A tryptophan on a helix, in a site it shares with phenylalanines, leucines and a few charged residues, is our landmark on this target, a CesT family type III secretion system chaperone. Our binder is a nanobody of 117 residues, numbered straight along the chain rather than by an antibody scheme. Every structure and outcome here is computed, and none comes from an assay.

Here is the target: MSNLQYTKLIEDFCADCGMDPALLMDGGPIGIDGVNFSLVFNESVDPDLLFIYCVFGEIEAGKGLEVYRNLLKTNMYLYDGAGPVFTLCSLTGRVILARHCRLDQLGVKELSEILTTDTTQAKTWQAEYLTLVAQ

And here is the starting design: QVQLVESGGGLVQAGGSLRLSCAASGIAFSFAILAWYRQDPGKQRALVARISIIDRTEYDDSVKGRFTISRDNAKNTVHLQMNSLKPEDTAVYYCNAYVPLFDREYWGQGTQVTVSS

In the starting model, the binder's CDR3 sets L101 and F102 against that tryptophan, W125, while its D103 and R104 form salt bridges with the target's K73 and E128. From CDR1, S30 hydrogen-bonds to the target's Q121, and F31 lies among hydrophobic side chains. All three binder loops meet the target's Y77. This design is our first running best.

We begin in CDR3, where L101->R is a large predicted loss for binding. The leucine rests against the target's F86 and W125, with its backbone hydrogen-bonded to N70 and T74. With arginine, the binder cannot be placed reliably. The likely trouble is a long, charged side chain in a greasy spot, so the leucine stays.

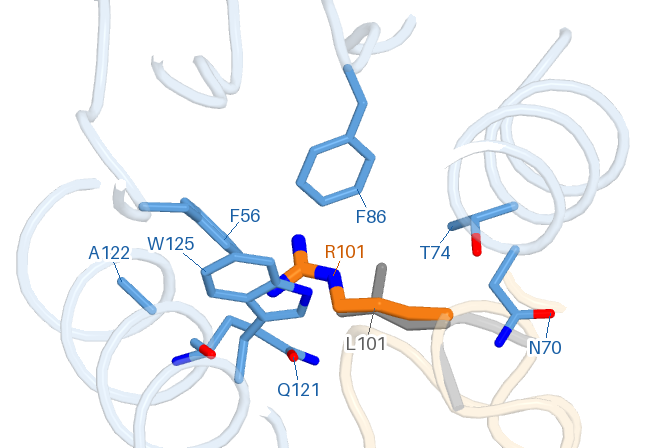
L101->R laid onto the earlier pose, with the old side chain gray, the new one orange, and target residues including T74, F86 and W125 blue. Throughout, dashed lines are the polar contacts of just the one model drawn; a bond that most other predictions lack is treated as absent in the text.

Next come S30->K and F102->Y. Judged against the running best, this variant's modelled hold on the target is neither firmer nor looser. The lysine leans on the target's Q121 and bonds to it through the backbone, but sits near the like charge of the target's R99. The tyrosine keeps the target's E128 while giving up T124 and W125. Elsewhere, contacts with the target's D80 and N70 disappear. Gains and losses may cancel, and neither mutation is kept.

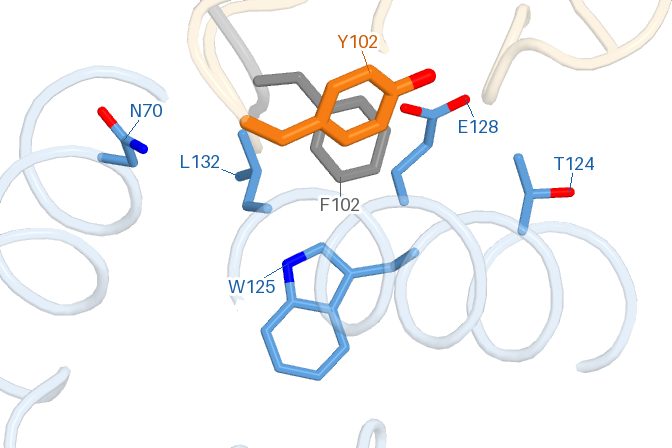
F102->Y, with the target's T124, W125, E128 and L132.

The variant with F31->L and I53->T is compared with the running best, and its predicted binding is worse. F31 fits among the target's L78, F86, L97 and Q121, while I53, in CDR2, touches the target's Y77. Both replacements offer less hydrophobic surface, a plausible cost, but we have no trustworthy pose and cannot divide the blame.

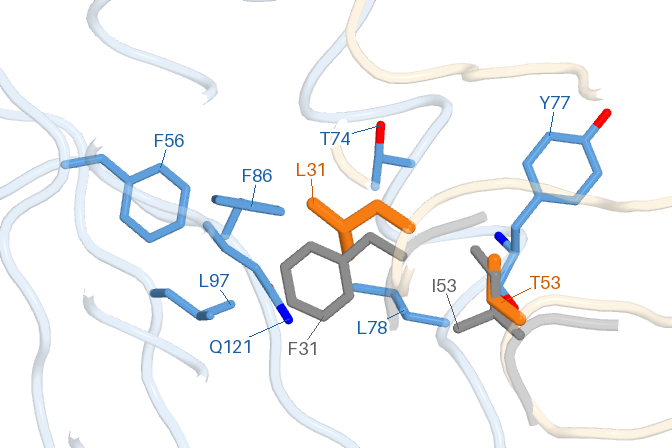
F31->L and I53->T, with the target's Y77, L78, F86 and L97.

As for A28->S with S52->T, computed binding is essentially unaffected. In CDR1, the new serine hydrogen-bonds to the target's Q121, which the alanine only grazes, but the binder's S30 loses its own bond there. That looks like an even trade. Position 52, in CDR2, makes no consistent contact either way, and we leave this pair behind.

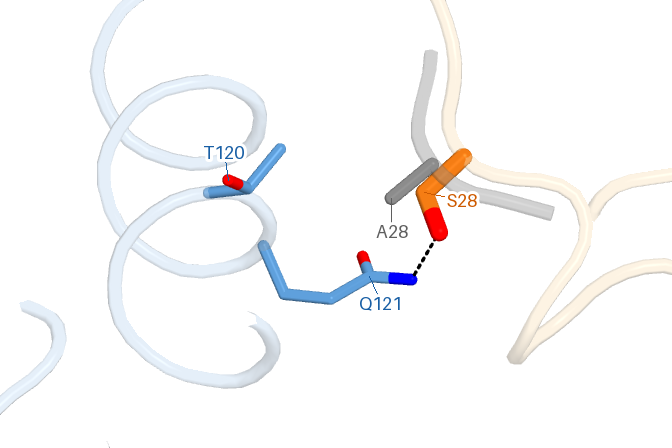
A28->S, beside the target's T120 and Q121.

Now take F31->D, which is expected to weaken the complex greatly. No dependable pose emerges. Aspartate is short and charged, so it would presumably pay to shed water near the target's L78, F86 and L97 while replacing little of the ring's packing.

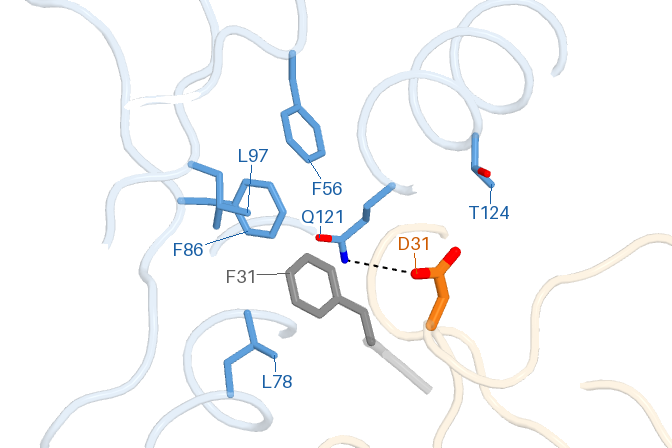
F31->D, with the target's F56, L78, F86 and L97.

Once I53->Y and P100->Y are introduced, the nanobody becomes a much weaker binder in the prediction. Both original residues lie against the target's Y77, and the proline also meets its T74. The variant's placement is uncertain. Two large rings may crowd this surface, or CDR3 may need proline's rigid backbone. The starting design remains the running best.

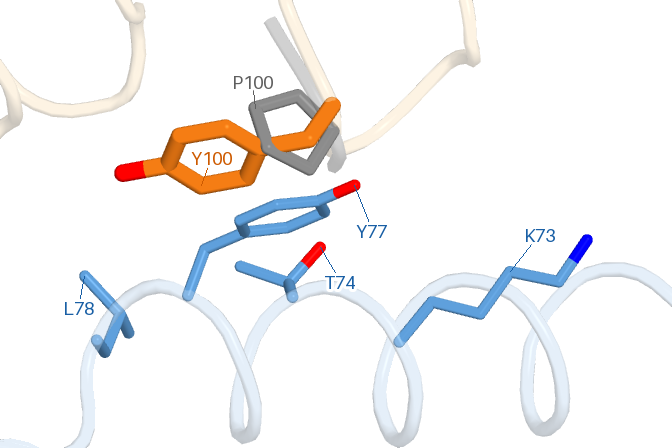
P100->Y, with the target's K73, T74, Y77 and L78.

Back in CDR1, S30->H is a predicted gain for binding. Where serine offers a hydrogen bond to the target's Q121, histidine lies against both T117 and Q121 and bonds to Q121 through its backbone. The binder's F29 gains a backbone bond to that glutamine too, and its F102 now reaches the target's Y129 and L132. The ring seems to help both loops settle, and we carry H30 forward.

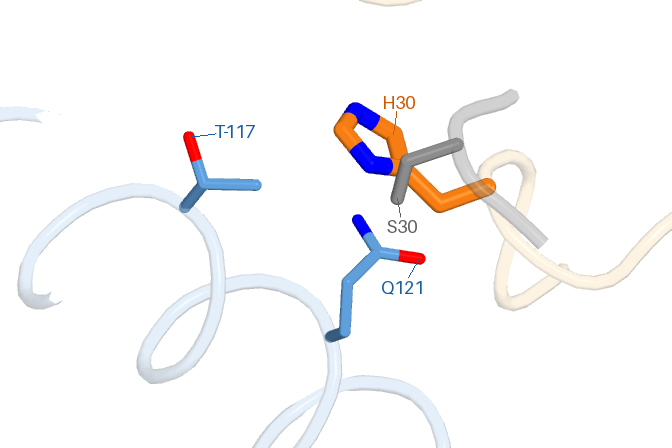
S30->H, beside the target's T117 and Q121.

Against this new running best, the F31->Y variant's modelled hold is about the same. Tyrosine keeps the target's L78, F86 and Q121 but loses F56 and L97, which phenylalanine touches in this design. Retaining an aromatic ring appears to be enough, with no benefit from the hydroxyl. F31 stays.

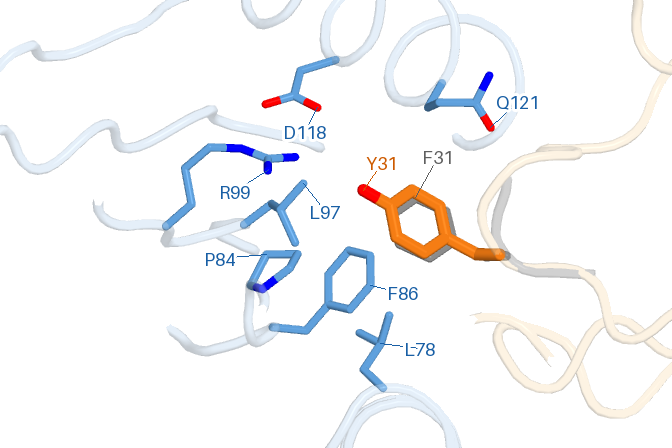
F31->Y, with the target's L78, F86, L97 and Q121.

The I27->L variant comes next, and its predicted binding is judged equivalent. This CDR1 isoleucine only brushes the target's T124 and E128, and leucine only brushes T124. A conservative swap at the rim probably has little to act on, and it is not adopted.

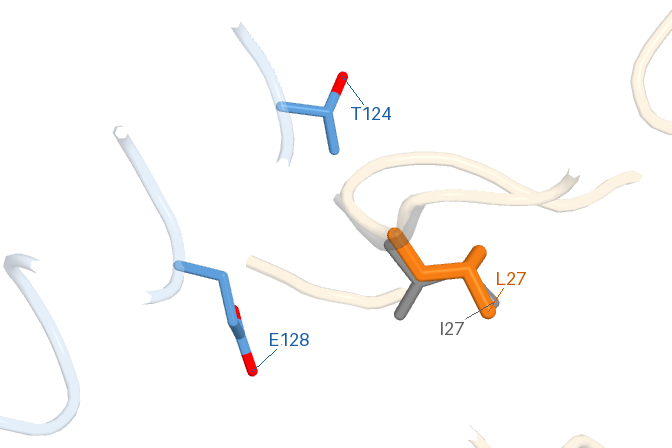
I27->L, near the target's T124 and E128.

With H30->F, computed binding suffers. Phenylalanine meets the target's T117 and Q121 just as histidine does, backbone bond included, so the contacts don't explain the drop. Perhaps this polar patch prefers the smaller, more polar ring.

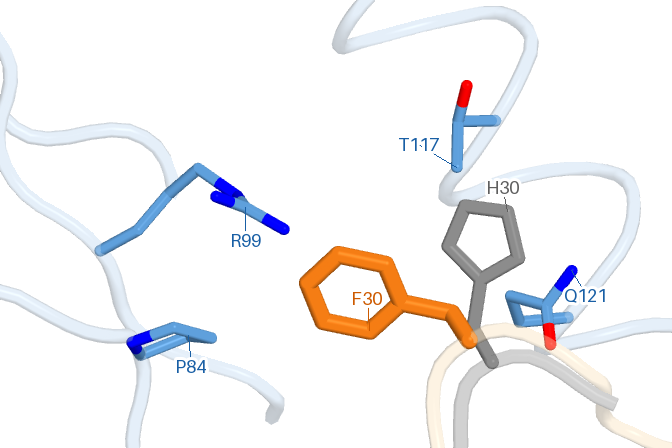
H30->F, with the target's P84, R99, T117 and Q121.

Consider G26->S with L101->Q, a pair expected to weaken the complex severely. The glycine, in CDR1, just skims the target's T124 and E128, whereas the leucine nestles against its T74, F86 and W125. The variant has no convincing pose. Recalling the arginine, I suspect the polar side chain at 101, though losing glycine's flexibility could also matter.

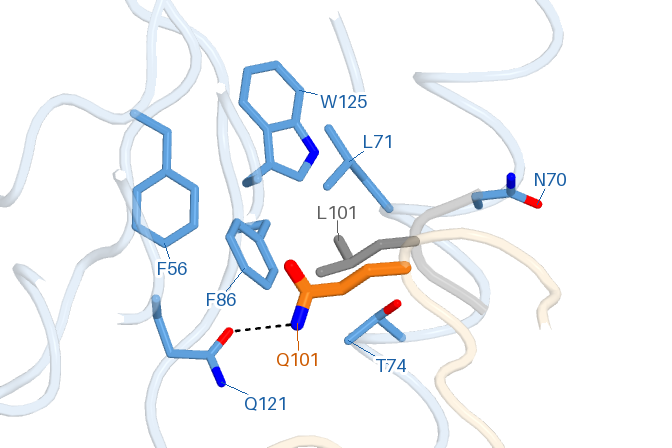
L101->Q, with the target's F56, T74, F86 and W125.

Once R104->L is introduced in CDR3, the nanobody is predicted to bind more weakly. In the running best the arginine rests on the target's L132, and leucine does the same, leaving the loss unexplained by contacts. A polar side chain may be more comfortable here, near the target's E128.

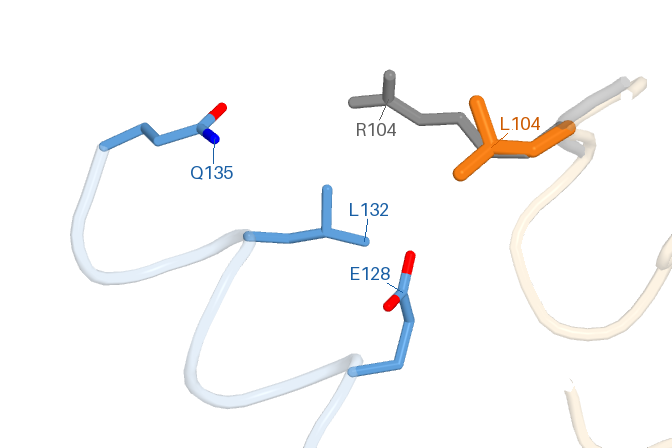
R104->L, with the target's E128, L132 and Q135.

In the same loop, P100->F with Y106->M is a large predicted loss. The proline sits against the target's T74 and Y77, while the tyrosine hardly reaches its E128. The variant cannot be positioned with confidence. Again an aromatic ring at 100 accompanies a steep fall, which suggests a poor fit, but again a second mutation clouds the verdict.

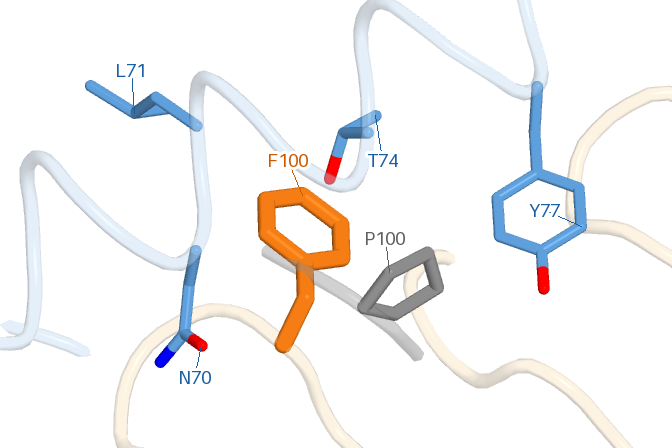
P100->F, with the target's N70, L71, T74 and Y77.

With F29->K and I33->P, both in CDR1, the modelled hold is far looser than the running best's. F29 bonds through its backbone to the target's Q121, and I33 touches the target's Y77. There is no reliable new pose to inspect. Proline could distort the backbone, or lysine could unsettle a loop that the phenylalanine supports.

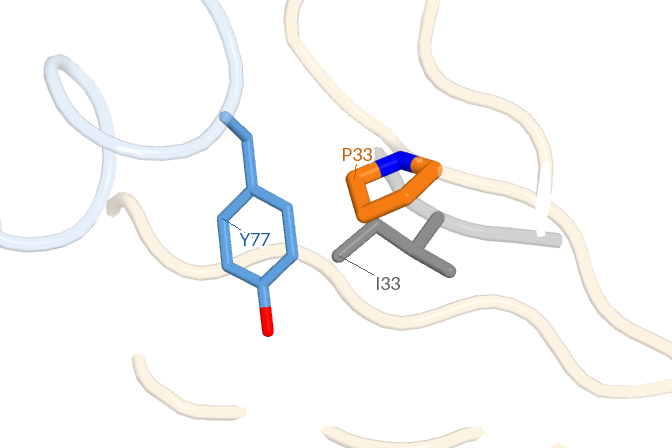
I33->P, beside the target's Y77.

We weigh D103->L against the running best, and its predicted binding is far worse. This CDR3 aspartate forms a salt bridge with the target's K73, which leucine cannot make, and the binder's position becomes uncertain. Since the mutation comes alone, we can reasonably infer that the charge pair matters.

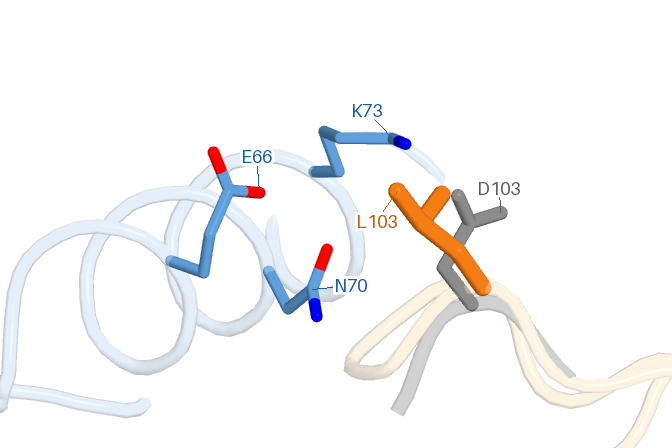
D103->L laid onto the earlier pose, with the target's E66, N70 and K73.

With S52->E and F102->L, computed binding improves. Leucine keeps the phenylalanine's partners on the target, W125, E128, Y129 and L132. The glutamate makes glancing contact with the target's Y77, where serine has no steady partner, and the binder's Y98 stops resting on that ring. Leucine may fit the helical surface more easily, but the contacts give no clear reason, and neither mutation can claim the credit alone. Both join the running best.

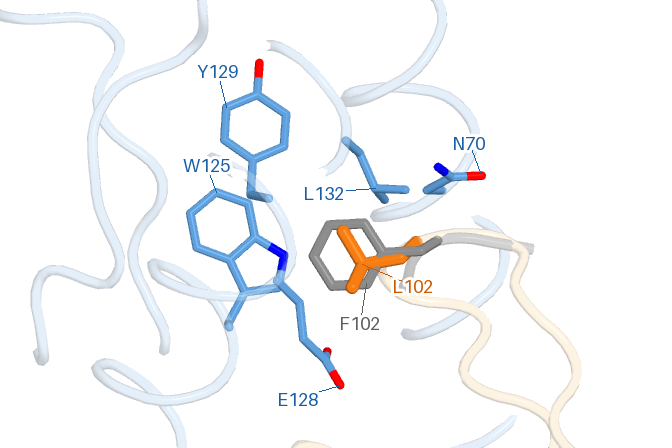
F102->L, with the target's W125, E128, Y129 and L132.

On that background, I53->M with R104->H is expected to strengthen the complex. Methionine touches the target's Y77 and L78, as isoleucine does, and histidine takes arginine's place on the target's L132. The new contacts are elsewhere: the binder's V2 and Y106 meet the target's E128, and the binder's F31 regains the target's F56. A flexible methionine or a compact, still polar histidine might allow closer seating. We keep both.

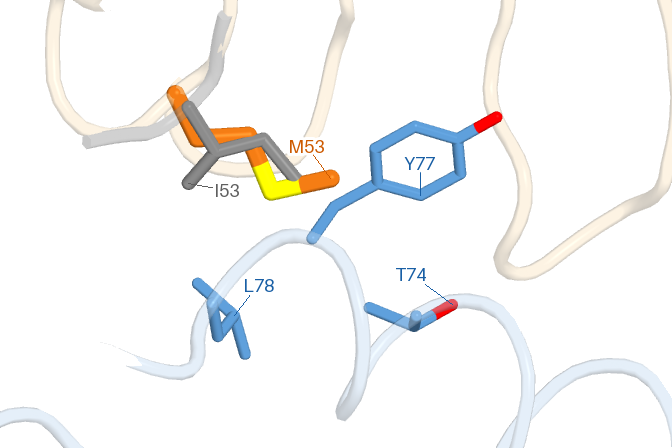
I53->M, with the target's T74, Y77 and L78.

That gives us the best design overall, carrying S30->H, S52->E, I53->M, F102->L and R104->H. Its interface is modelled with confidence, and it is predicted to bind far better than the start.

Here is its sequence: QVQLVESGGGLVQAGGSLRLSCAASGIAFHFAILAWYRQDPGKQRALVARIEMIDRTEYDDSVKGRFTISRDNAKNTVHLQMNSLKPEDTAVYYCNAYVPLLDHEYWGQGTQVTVSS

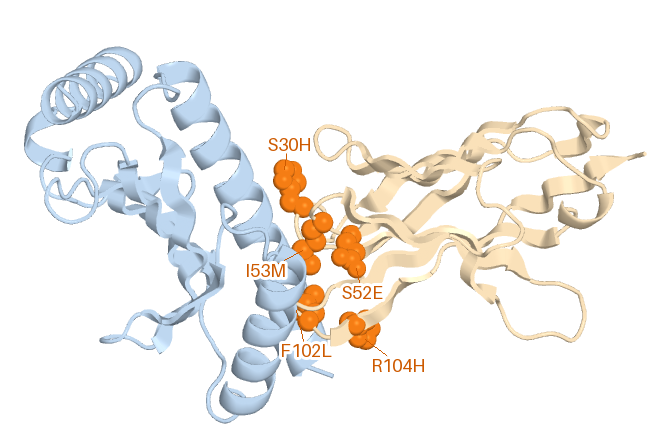
The whole final complex, with the target pale blue, the binder pale orange, and side chains that differ from the start as orange spheres.

So what does this target want from a binder? The predictions favor two hydrophobic anchors: an aromatic ring at binder position 31, against the target's L78 and F86, and leucine at 101, against the target's F86 and W125. They favor aspartate at 103 to pair with the target's K73, and histidine at 30 beside the target's T117 and Q121.

With less certainty, because the evidence comes mostly from paired mutations, they favor proline at 100 and nonaromatic hydrophobic side chains at 33 and 53 around the target's Y77. Toward the target's L132, they favor leucine at 102 and a polar residue such as histidine at 104.

They argue against charged or polar replacements for the leucine at 101, aspartate at 31, phenylalanine at 30, leucine at 103 or 104, and probably bulky rings at 100. In these models, the site rewards a binder that covers its greasy center and keeps polar partners for the polar residues around it.